# Fitting a nanobody to D-aminoacyl-tRNA deacylase

A site that mixes exposed backbone, positive charges and nonpolar side chains poses a difficult chemical problem. A binder must cover the greasy surface while offering a new partner to each polar group it takes away from water. Here the target was D-aminoacyl-tRNA deacylase from flowering plants (Mesangiospermae), and the binder was a nanobody. All structures and binding outcomes below were computed, and none was measured in an experiment.

Target sequence: MRAVVQRVASASVEVEGRIVSEIGPGLLVLVGLHESDSDSDADYICRKVLNMRLFPNENTGKGWDQNVMQRNYEVLLVSQFTLYGILKGNKPDFHVAMPPQMAKPFYASLVERFQKSYNPSAIKGSTE

Starting nanobody: EVQLVESGGGLVQPGGSLRLSCAASGFFLSIAVMSWVRQAPGKGLEWIGEIYGGGTTNKNPSLKSLVTISRDNSKNTLYLQMNSLRAEDTATYYCTAEFGFLIDDDEPLYYWGQGTTVTVSS

Backbone model:
């Protein structure tokens, strides 16, 4: 399992011109699922994302001091299979990415893990 | 290649104003969280503030009435306006570009400029 974490002032997912998920200040998390991912991989990613000290302390001005939960911020999770792109010669290859039929329920369980570890109202996921 | 070049530092009298620039190359400012950070002689790093790709800013609460962070996307340049300068504002000022964080590597994908020195003295 791979993740790219970005700080955002806001973020949204749009499908056919309609916003299906959105957050205010917080983290945009692009998650790539591997065919061999397990519950321990999901637990690791969840703990790292929620505990990374990426935000300044608003009271002291100290940079990189607080995590997303301490700031009471939101997390938008987005599944991104291209994070497991490898080159086969000069061609991208994604055969190690989790198959779509297995990826949907595994991603849903990852979203639920974030919700249980933090706050259900602060965790947004996109299955589309 | 990502490069950040600060300019506009120098000697200024107490109560004066100064505008620092950070010229960016190799990326568009709007894809990164841009920040200003300073280091006074013999001190640690102090975060001044940041600007997100959409233009939202956050500032160090101890400085927020004294500084303004802005940018000009057409010139790919970040600015720091400082007013009512005091001797304690003497520092090297850096701009930074933050693109994101990779899990399994606790360090951010970010770059620092070389800095520009501001001296506030009579």
């Amino acid at each position: 399992m791979r993740a790219v974490v970005q700080r955002v002032a806001s973020a949204s997912v749009e499908v056919e011109g309609r916003i299906v998920s959105e957050i205010g200040p917080g983290l945009l998390v692009l998650v790539g699922l591997h065919e061999s991912d397990s519950d321990s991989d999901a637990d690791y990613i969840c703990r790292k994302v929620l505990n990374m000290r990426l935000f300044p302390n608003e009271n002291t001005g100290k940079g990189w001091d607080q995590n997303v939960m301490q700031r009471n911020y939101e997390v938008l999770l987005v599944s991104q299979f291209t994070l497991y792109g490898i080159l086969k010669g000069n061609k991208p290859d994604f055969h190690v990415a989790m198959p779509p039929q297995m990826a949907k329920p595994f991603y849903a369980s990852l979203v639920e893990r974030f919700q249980k570890s933090y706050n259900p109202s602060a965790i947004k996921g996109s299955t589309e | 290649e990502v490069q950040l070049v600060e300019s506009g530092g120098g000697l200024v009298q107490p109560g004066g104003s100064l505008r620092l620039s950070c010229a960016a190359s190799g990326f568009f400012l709007s894809i990164a969280v841009m920040s200003w950070v300073r280091q006074a002689p013999g001190k640690g790093l102090e975060w001044i503030g940041e600007i997100y790709g959409g233009g939202t800013t956050n500032k160090n609460p101890s400085l927020k009435s004294l500084v303004t962070i802005s940018r000009d996307n057409s010139k790919n340049t970040l600015y720091l306006q400082m007013n009512s300068l005091r001797a304690e504002d003497t520092a090297t000022y850096y701009c930074t570009a933050e693109f994101g964080f990779l899990i399994d590597d606790d360090e951010p994908l970010y770059y620092w400029g070389q800095g520009t020195t501001v001296t506030v003295s009579s």

Numbering runs sequentially along each chain, without an antibody scheme. In the starting model, the binder's CDR3 loop made backbone hydrogen bonds with a target strand at A3, V5 and Q6, while CDR2 lay against target R7, V8 and A9. Each round mutated the parent, meaning the best nanobody so far, and was judged against it.

## The target strand and its flanks

Round 1 combined T to L at position 56 with E to M at position 98. Binder T56 had rested on target A9, and binder E98 had formed a salt bridge with target R7. The calculation strongly disfavored the pair, and the parent was kept. No reliable pose emerged. Methionine cannot replace a carboxylate's charge, a plausible cause, although the mutations were not separated.

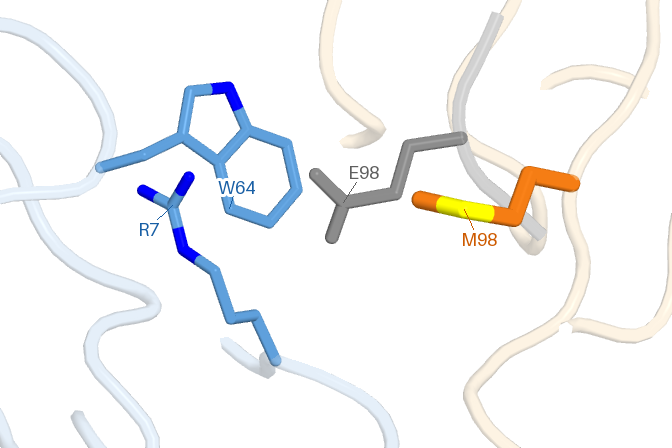
E to M at position 98 near target R7 and W64, with the old side chain gray, the new one orange and target residues blue. These views use one predicted model apiece and draw its polar contacts as dashes; the text follows the consensus of the predictions, so the two can differ.

Round 2 made I to Y at position 103. The isoleucine had paired its backbone with target A3 and nestled among target A3, V5, I45, K48, V49 and M52. A large predicted loss left the parent in place. The variant could not be positioned with confidence, perhaps because tyrosine was too long and polar for this space between strand and helix.

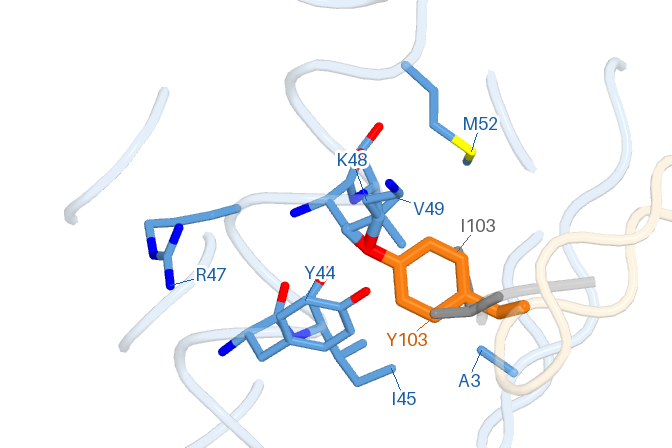
I to Y at position 103, with target A3, Y44, I45, R47, K48, V49 and M52.

Round 3 tested F to N at position 101, where the binder had hydrogen-bonded to the backbone of target V5 and covered target M52 and L54. The variant was predicted to bind much more weakly and was dropped. Its pose was uncertain, but a small amide would probably leave that nonpolar patch poorly covered.

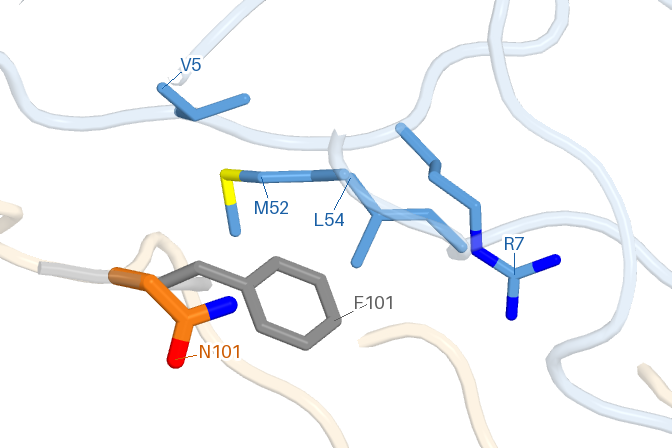
F to N at position 101, with target V5, R7, M52 and L54.

## Around target R7 and along its strand

Round 4 introduced Y to N at position 52 in CDR2, whose ring had lain across target R7, V8 and A9. It came out far behind in the prediction, and tyrosine stayed. There was no dependable pose; asparagine presumably offered too little surface to span this stretch.

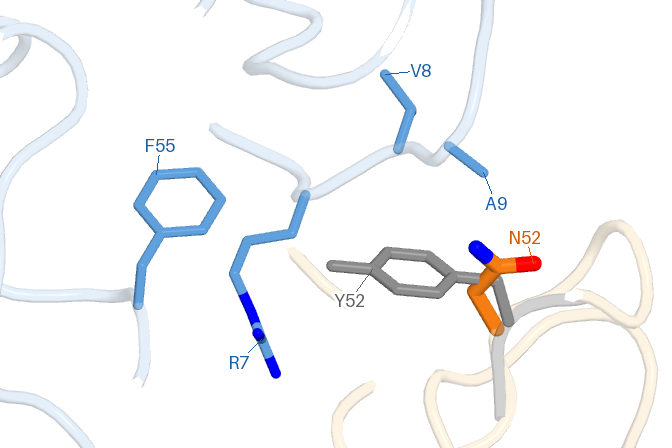
Y to N at position 52, laid onto the parent's pose, with target R7, V8, A9 and F55.

Round 5 made V to D at position 33 in CDR1, a residue that had only grazed target R7. The mutation was predicted to weaken binding greatly and was discarded, with its pose unresolved. An acid near arginine might seem attractive, but binder E50 and E98 already paired with that charge. Another carboxylate may have repelled them or lost its water without compensation.

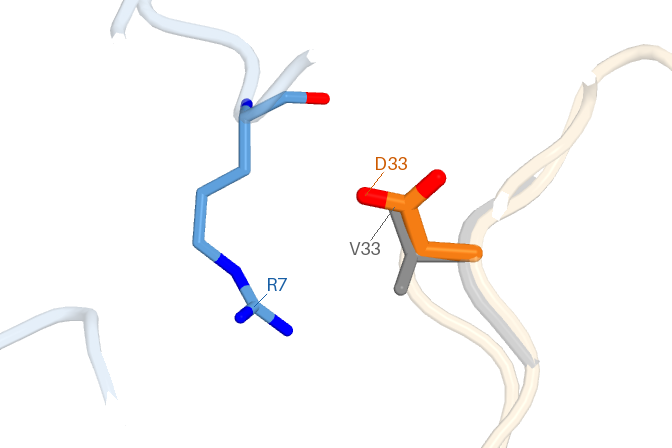
V to D at position 33, overlaid on the parent's pose beside target R7.

Round 6 tried L to T at position 102, which had brushed target A3 and V4. Predicted binding was essentially unchanged, and the parent was retained. Threonine kept a faint contact with target A3, while the salt bridge from binder D106 to target K48 disappeared. Neither the leucine nor that bridge appeared decisive in this setting.

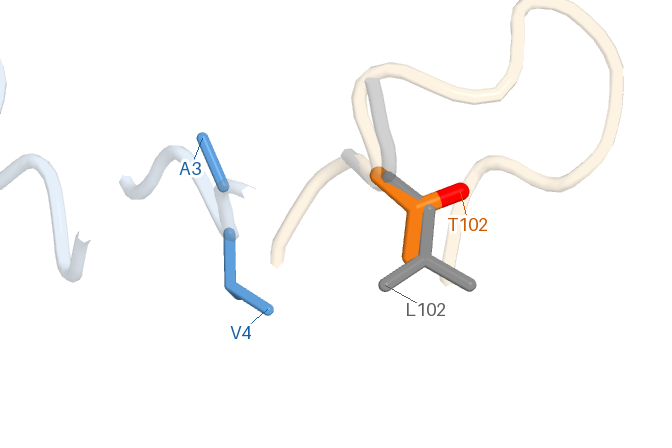
L to T at position 102, with target A3 and V4.

Round 7 made Y to W at position 52, replacing the ring over target R7, V8 and A9. The calculation disfavored it, though less heavily than asparagine, and it was not kept. Its placement was again uncertain. A larger aromatic group may have preserved some packing while fitting less well than tyrosine.

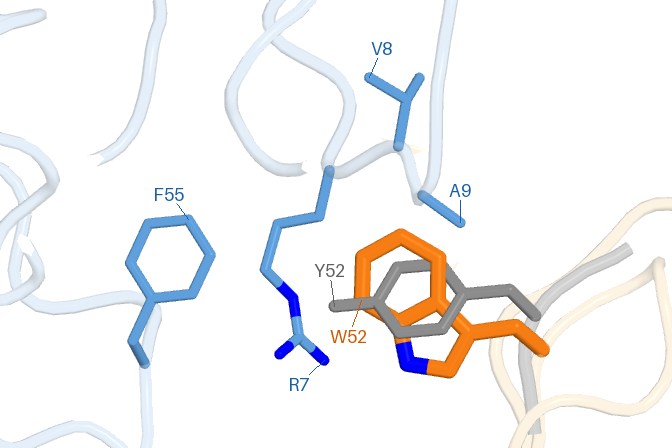
Y to W at position 52, with target R7, V8, A9 and F55.

## Target W64 and the neighboring strand

Round 8 introduced P to L at position 108 in CDR3, where proline had made no lasting target contact. The result was a predicted gain, and this variant became the parent. The leucine lightly touched target W64. Binder F101 exchanged its contact with target L54 for one with target K48, and binder I103 lost target V49. These small shifts did not clearly explain the gain; removing proline's backbone constraint may have let the loop settle differently.

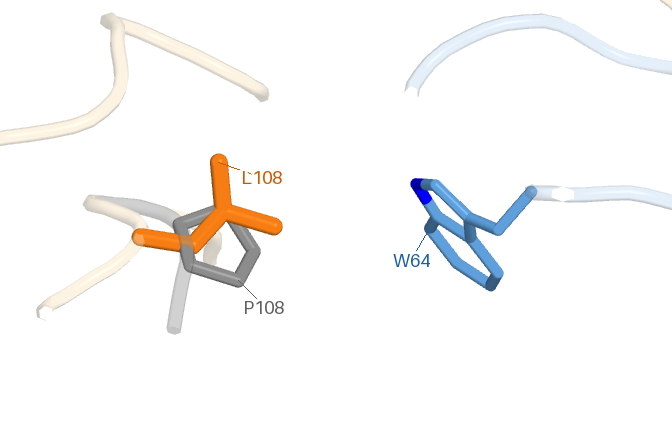
P to L at position 108, beside target W64.

Round 9 tested Y to L at position 52. In this parent, the tyrosine hydrogen-bonded to target R7 as well as covering target R7, V8 and A9. Much weaker binding was predicted, so the parent stood. No trustworthy pose was found, but the result suggested that nonpolar bulk alone could not replace the flat phenol ring.

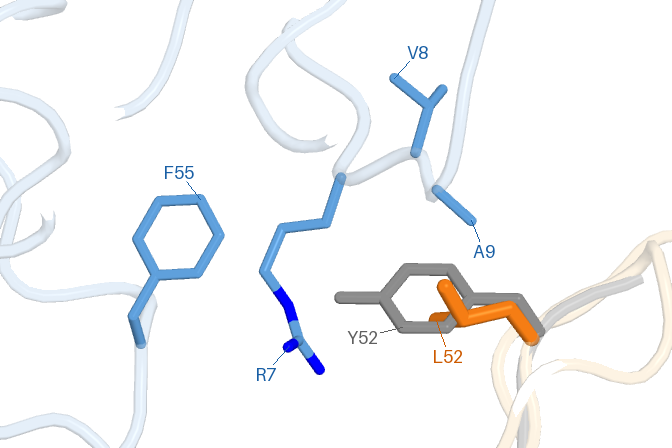
Y to L at position 52, laid onto the parent's pose, with target R7, V8, A9 and F55.

Round 10 paired E to Y at position 50 with I to V at position 103. The glutamate had formed a salt bridge with target R7, and the isoleucine had contacted target A3, V5, I45 and K48. The pair fell far behind in the prediction and was set aside, without a settled pose. Losing the charge, shortening the nonpolar side chain, or both could have been responsible.

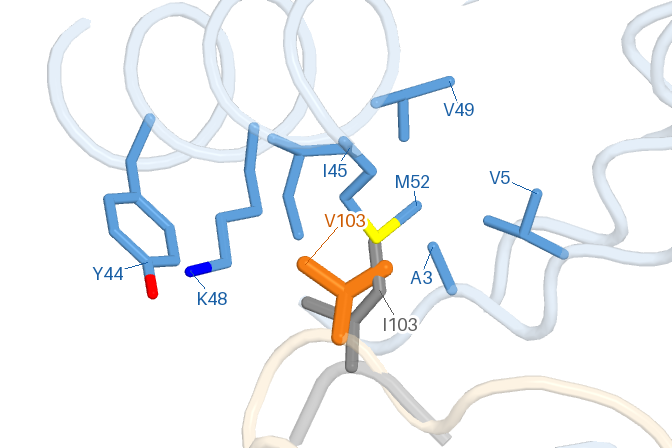
I to V at position 103, with target A3, V5, Y44, I45, K48, V49 and M52.

Round 11 made Y to V at position 110, where the tyrosine had leaned on target W64. This was predicted to strengthen binding and was carried forward. Valine still met the tryptophan. In the binder's framework, W47 and P61 gained contact with target E58, and W47 traded packing on target G61 for a backbone hydrogen bond to it. The smaller side chain may have allowed the nanobody to seat better against this target loop.

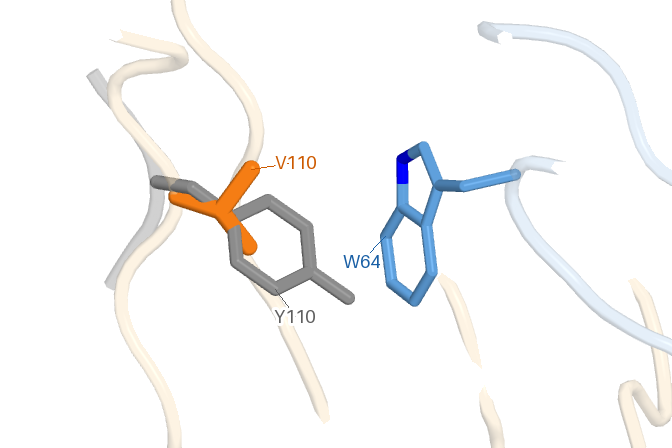
Y to V at position 110, beside target W64.

## The surfaces at target M52 and A9

Round 12 joined T to I at position 56 with F to I at position 101. The threonine had touched target A9, and the phenylalanine target K48 and M52. The predicted loss was large, and neither mutation was kept. Binder I56 still touched target A9. Binder I101 retained the backbone bond to target V5 and contact with target M52 but missed target K48, and binder L102 lost its packing on target V4. Reduced coverage at position 101 was a likely cause, though position 56 could have contributed.

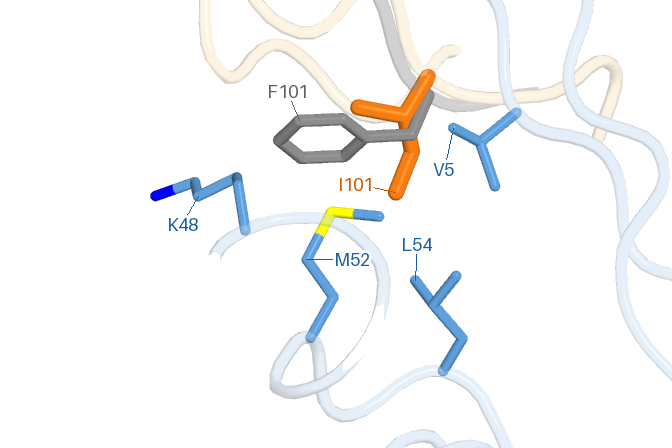
F to I at position 101, with target V5, K48, M52 and L54.

Round 13 repeated Y to N at position 52 in the newer parent, whose tyrosine covered target R7, V8 and A9 and hydrogen-bonded to the arginine. Again the calculation strongly disfavored it, and the parent remained. With no reliable pose, the inference was simply that the CDR3 changes had not relieved the need for this ring.

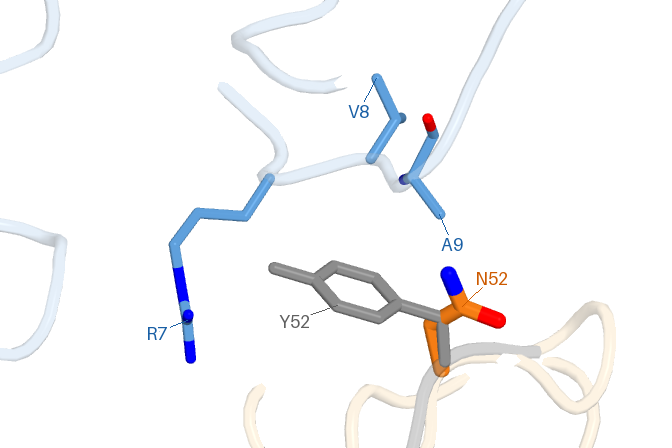
Y to N at position 52, overlaid on the parent's pose, with target R7, V8 and A9.

Round 14 combined S to T at position 35 with F to W at position 101. The serine had skimmed target R7, while the phenylalanine lay on target K48 and M52. The variant came out behind in the prediction and was dropped. Binder T35 reached target W64, and binder W101 kept its backbone bond while contacting target V5, M52 and L54. Binder W47 gained target G63, but binder Y52 lost its hydrogen bond to target R7. The added bulk may have shifted the fit, though neither mutation was tested alone.

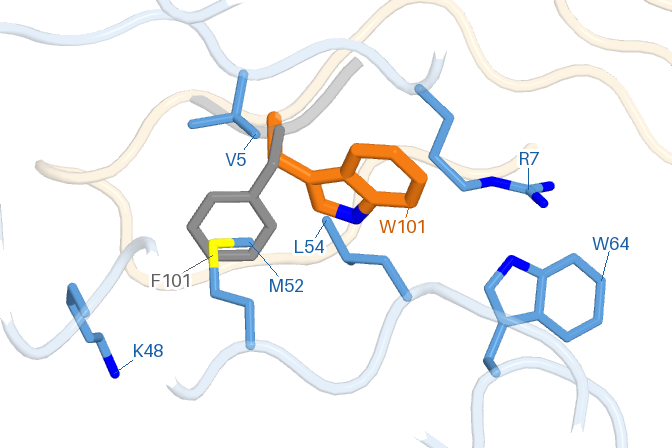
F to W at position 101, with target V5, R7, K48, M52, L54 and W64.

## Across the target's loop, helix and strand

Round 15 made L to K at position 108 and V to Y at position 110. By then the leucine packed against target L54 and W64, and the valine against the same tryptophan. Binding was predicted to weaken sharply, leaving the parent unchanged. Lysine found no stable partner, although tyrosine still touched target W64. Binder T96 and E98 lost their contacts with that tryptophan, binder W47 exchanged packing on target E58 for G61, and binder I103 regained target V49. Undoing round 11 probably cost something, and a charge on this nonpolar surface may have added to it.

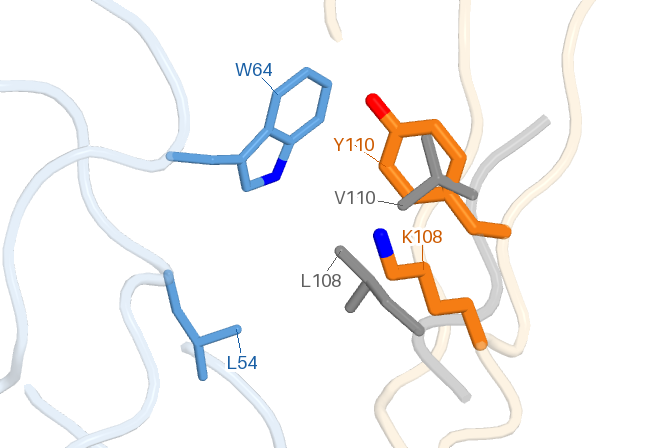
L to K at position 108 and V to Y at position 110, with target L54 and W64.

Round 16 paired I to L at position 103 with V to L at position 110. The isoleucine had contacted target A3, V5, I45, K48 and M52, and the valine target W64. The variant was predicted to bind more tightly and became the parent. Binder L103 kept the backbone bond to target A3 and packed against target A3, Y44, I45 and K48, while binder L110 stayed on target W64. Binder W47 gained target G63 and binder E50 gained target P56, although binder Y52 lost its hydrogen bond to target R7. Leucine's shape may have suited either site or both.

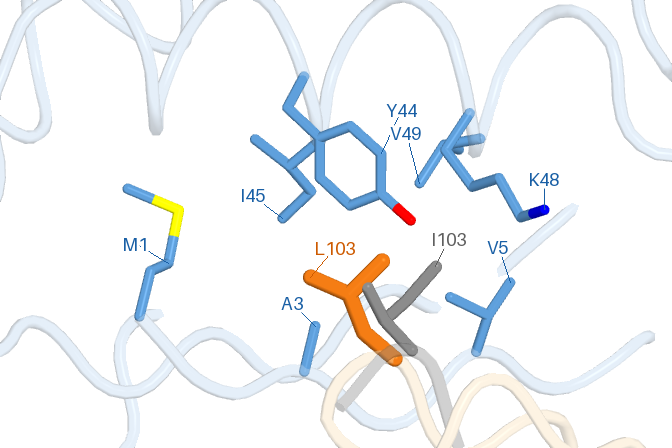
I to L at position 103, with target M1, A3, V5, Y44, I45, K48 and V49.

Round 17 combined Y to F at position 52 with F to P at position 101. The tyrosine had covered target R7, V8 and A9; the phenylalanine had contacted target V5, K48 and M52 and bonded to the valine's backbone. A large predicted loss followed, with no dependable pose, and the parent was kept. Proline lacks a backbone NH and could have disrupted the strand pairing, but the effect of removing the tyrosine hydroxyl was not isolated.

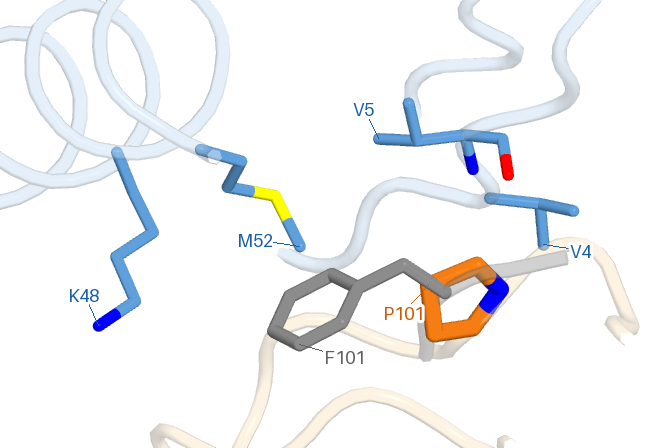
F to P at position 101, with target V4, V5, K48 and M52.

## The whole interface

The best design came from round 16. It differed from the start by leucines at positions 103, 108 and 110, came out far ahead of it in the prediction, and had a confidently modelled interface.

Final nanobody: EVQLVESGGGLVQPGGSLRLSCAASGFFLSIAVMSWVRQAPGKGLEWIGEIYGGGTTNKNPSLKSLVTISRDNSKNTLYLQMNSLRAEDTATYYCTAEFGFLLDDDELLLYWGQGTTVTVSS

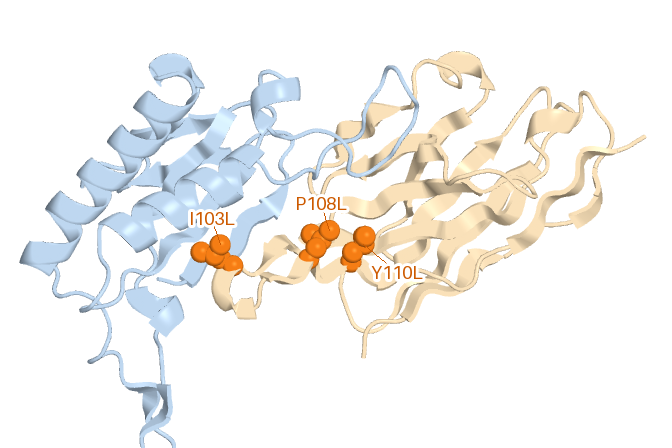
The final complex, with the target pale blue, the binder pale orange and side chains that differ from the start as orange spheres.

The predictions favored a CDR3 that paired its backbone with target A3 and V5 and covered the adjoining nonpolar surface, using phenylalanine at binder position 101 and leucine or isoleucine at 103. Around target R7, they favored tyrosine at binder position 52 and valine over an acid at 33. Binder glutamates 50 and 98 supplied the salt bridges there, although each was replaced only alongside another mutation. Near target L54 and W64, aliphatic side chains fared best: leucine at binder position 108 and valine or leucine at 110, with framework W47 resting on the same target loop.

The calculations argued against asparagine or leucine at position 52, asparagine at 101, and tyrosine at 103 or 110. Even tryptophan fell short at 52. Paired mutations also cast doubt on isoleucine, tryptophan or proline at 101 and lysine at 108. Overall, the predictions favored intact strand pairing, partners for the target's arginine, and nonpolar side chains sized to the surfaces they covered.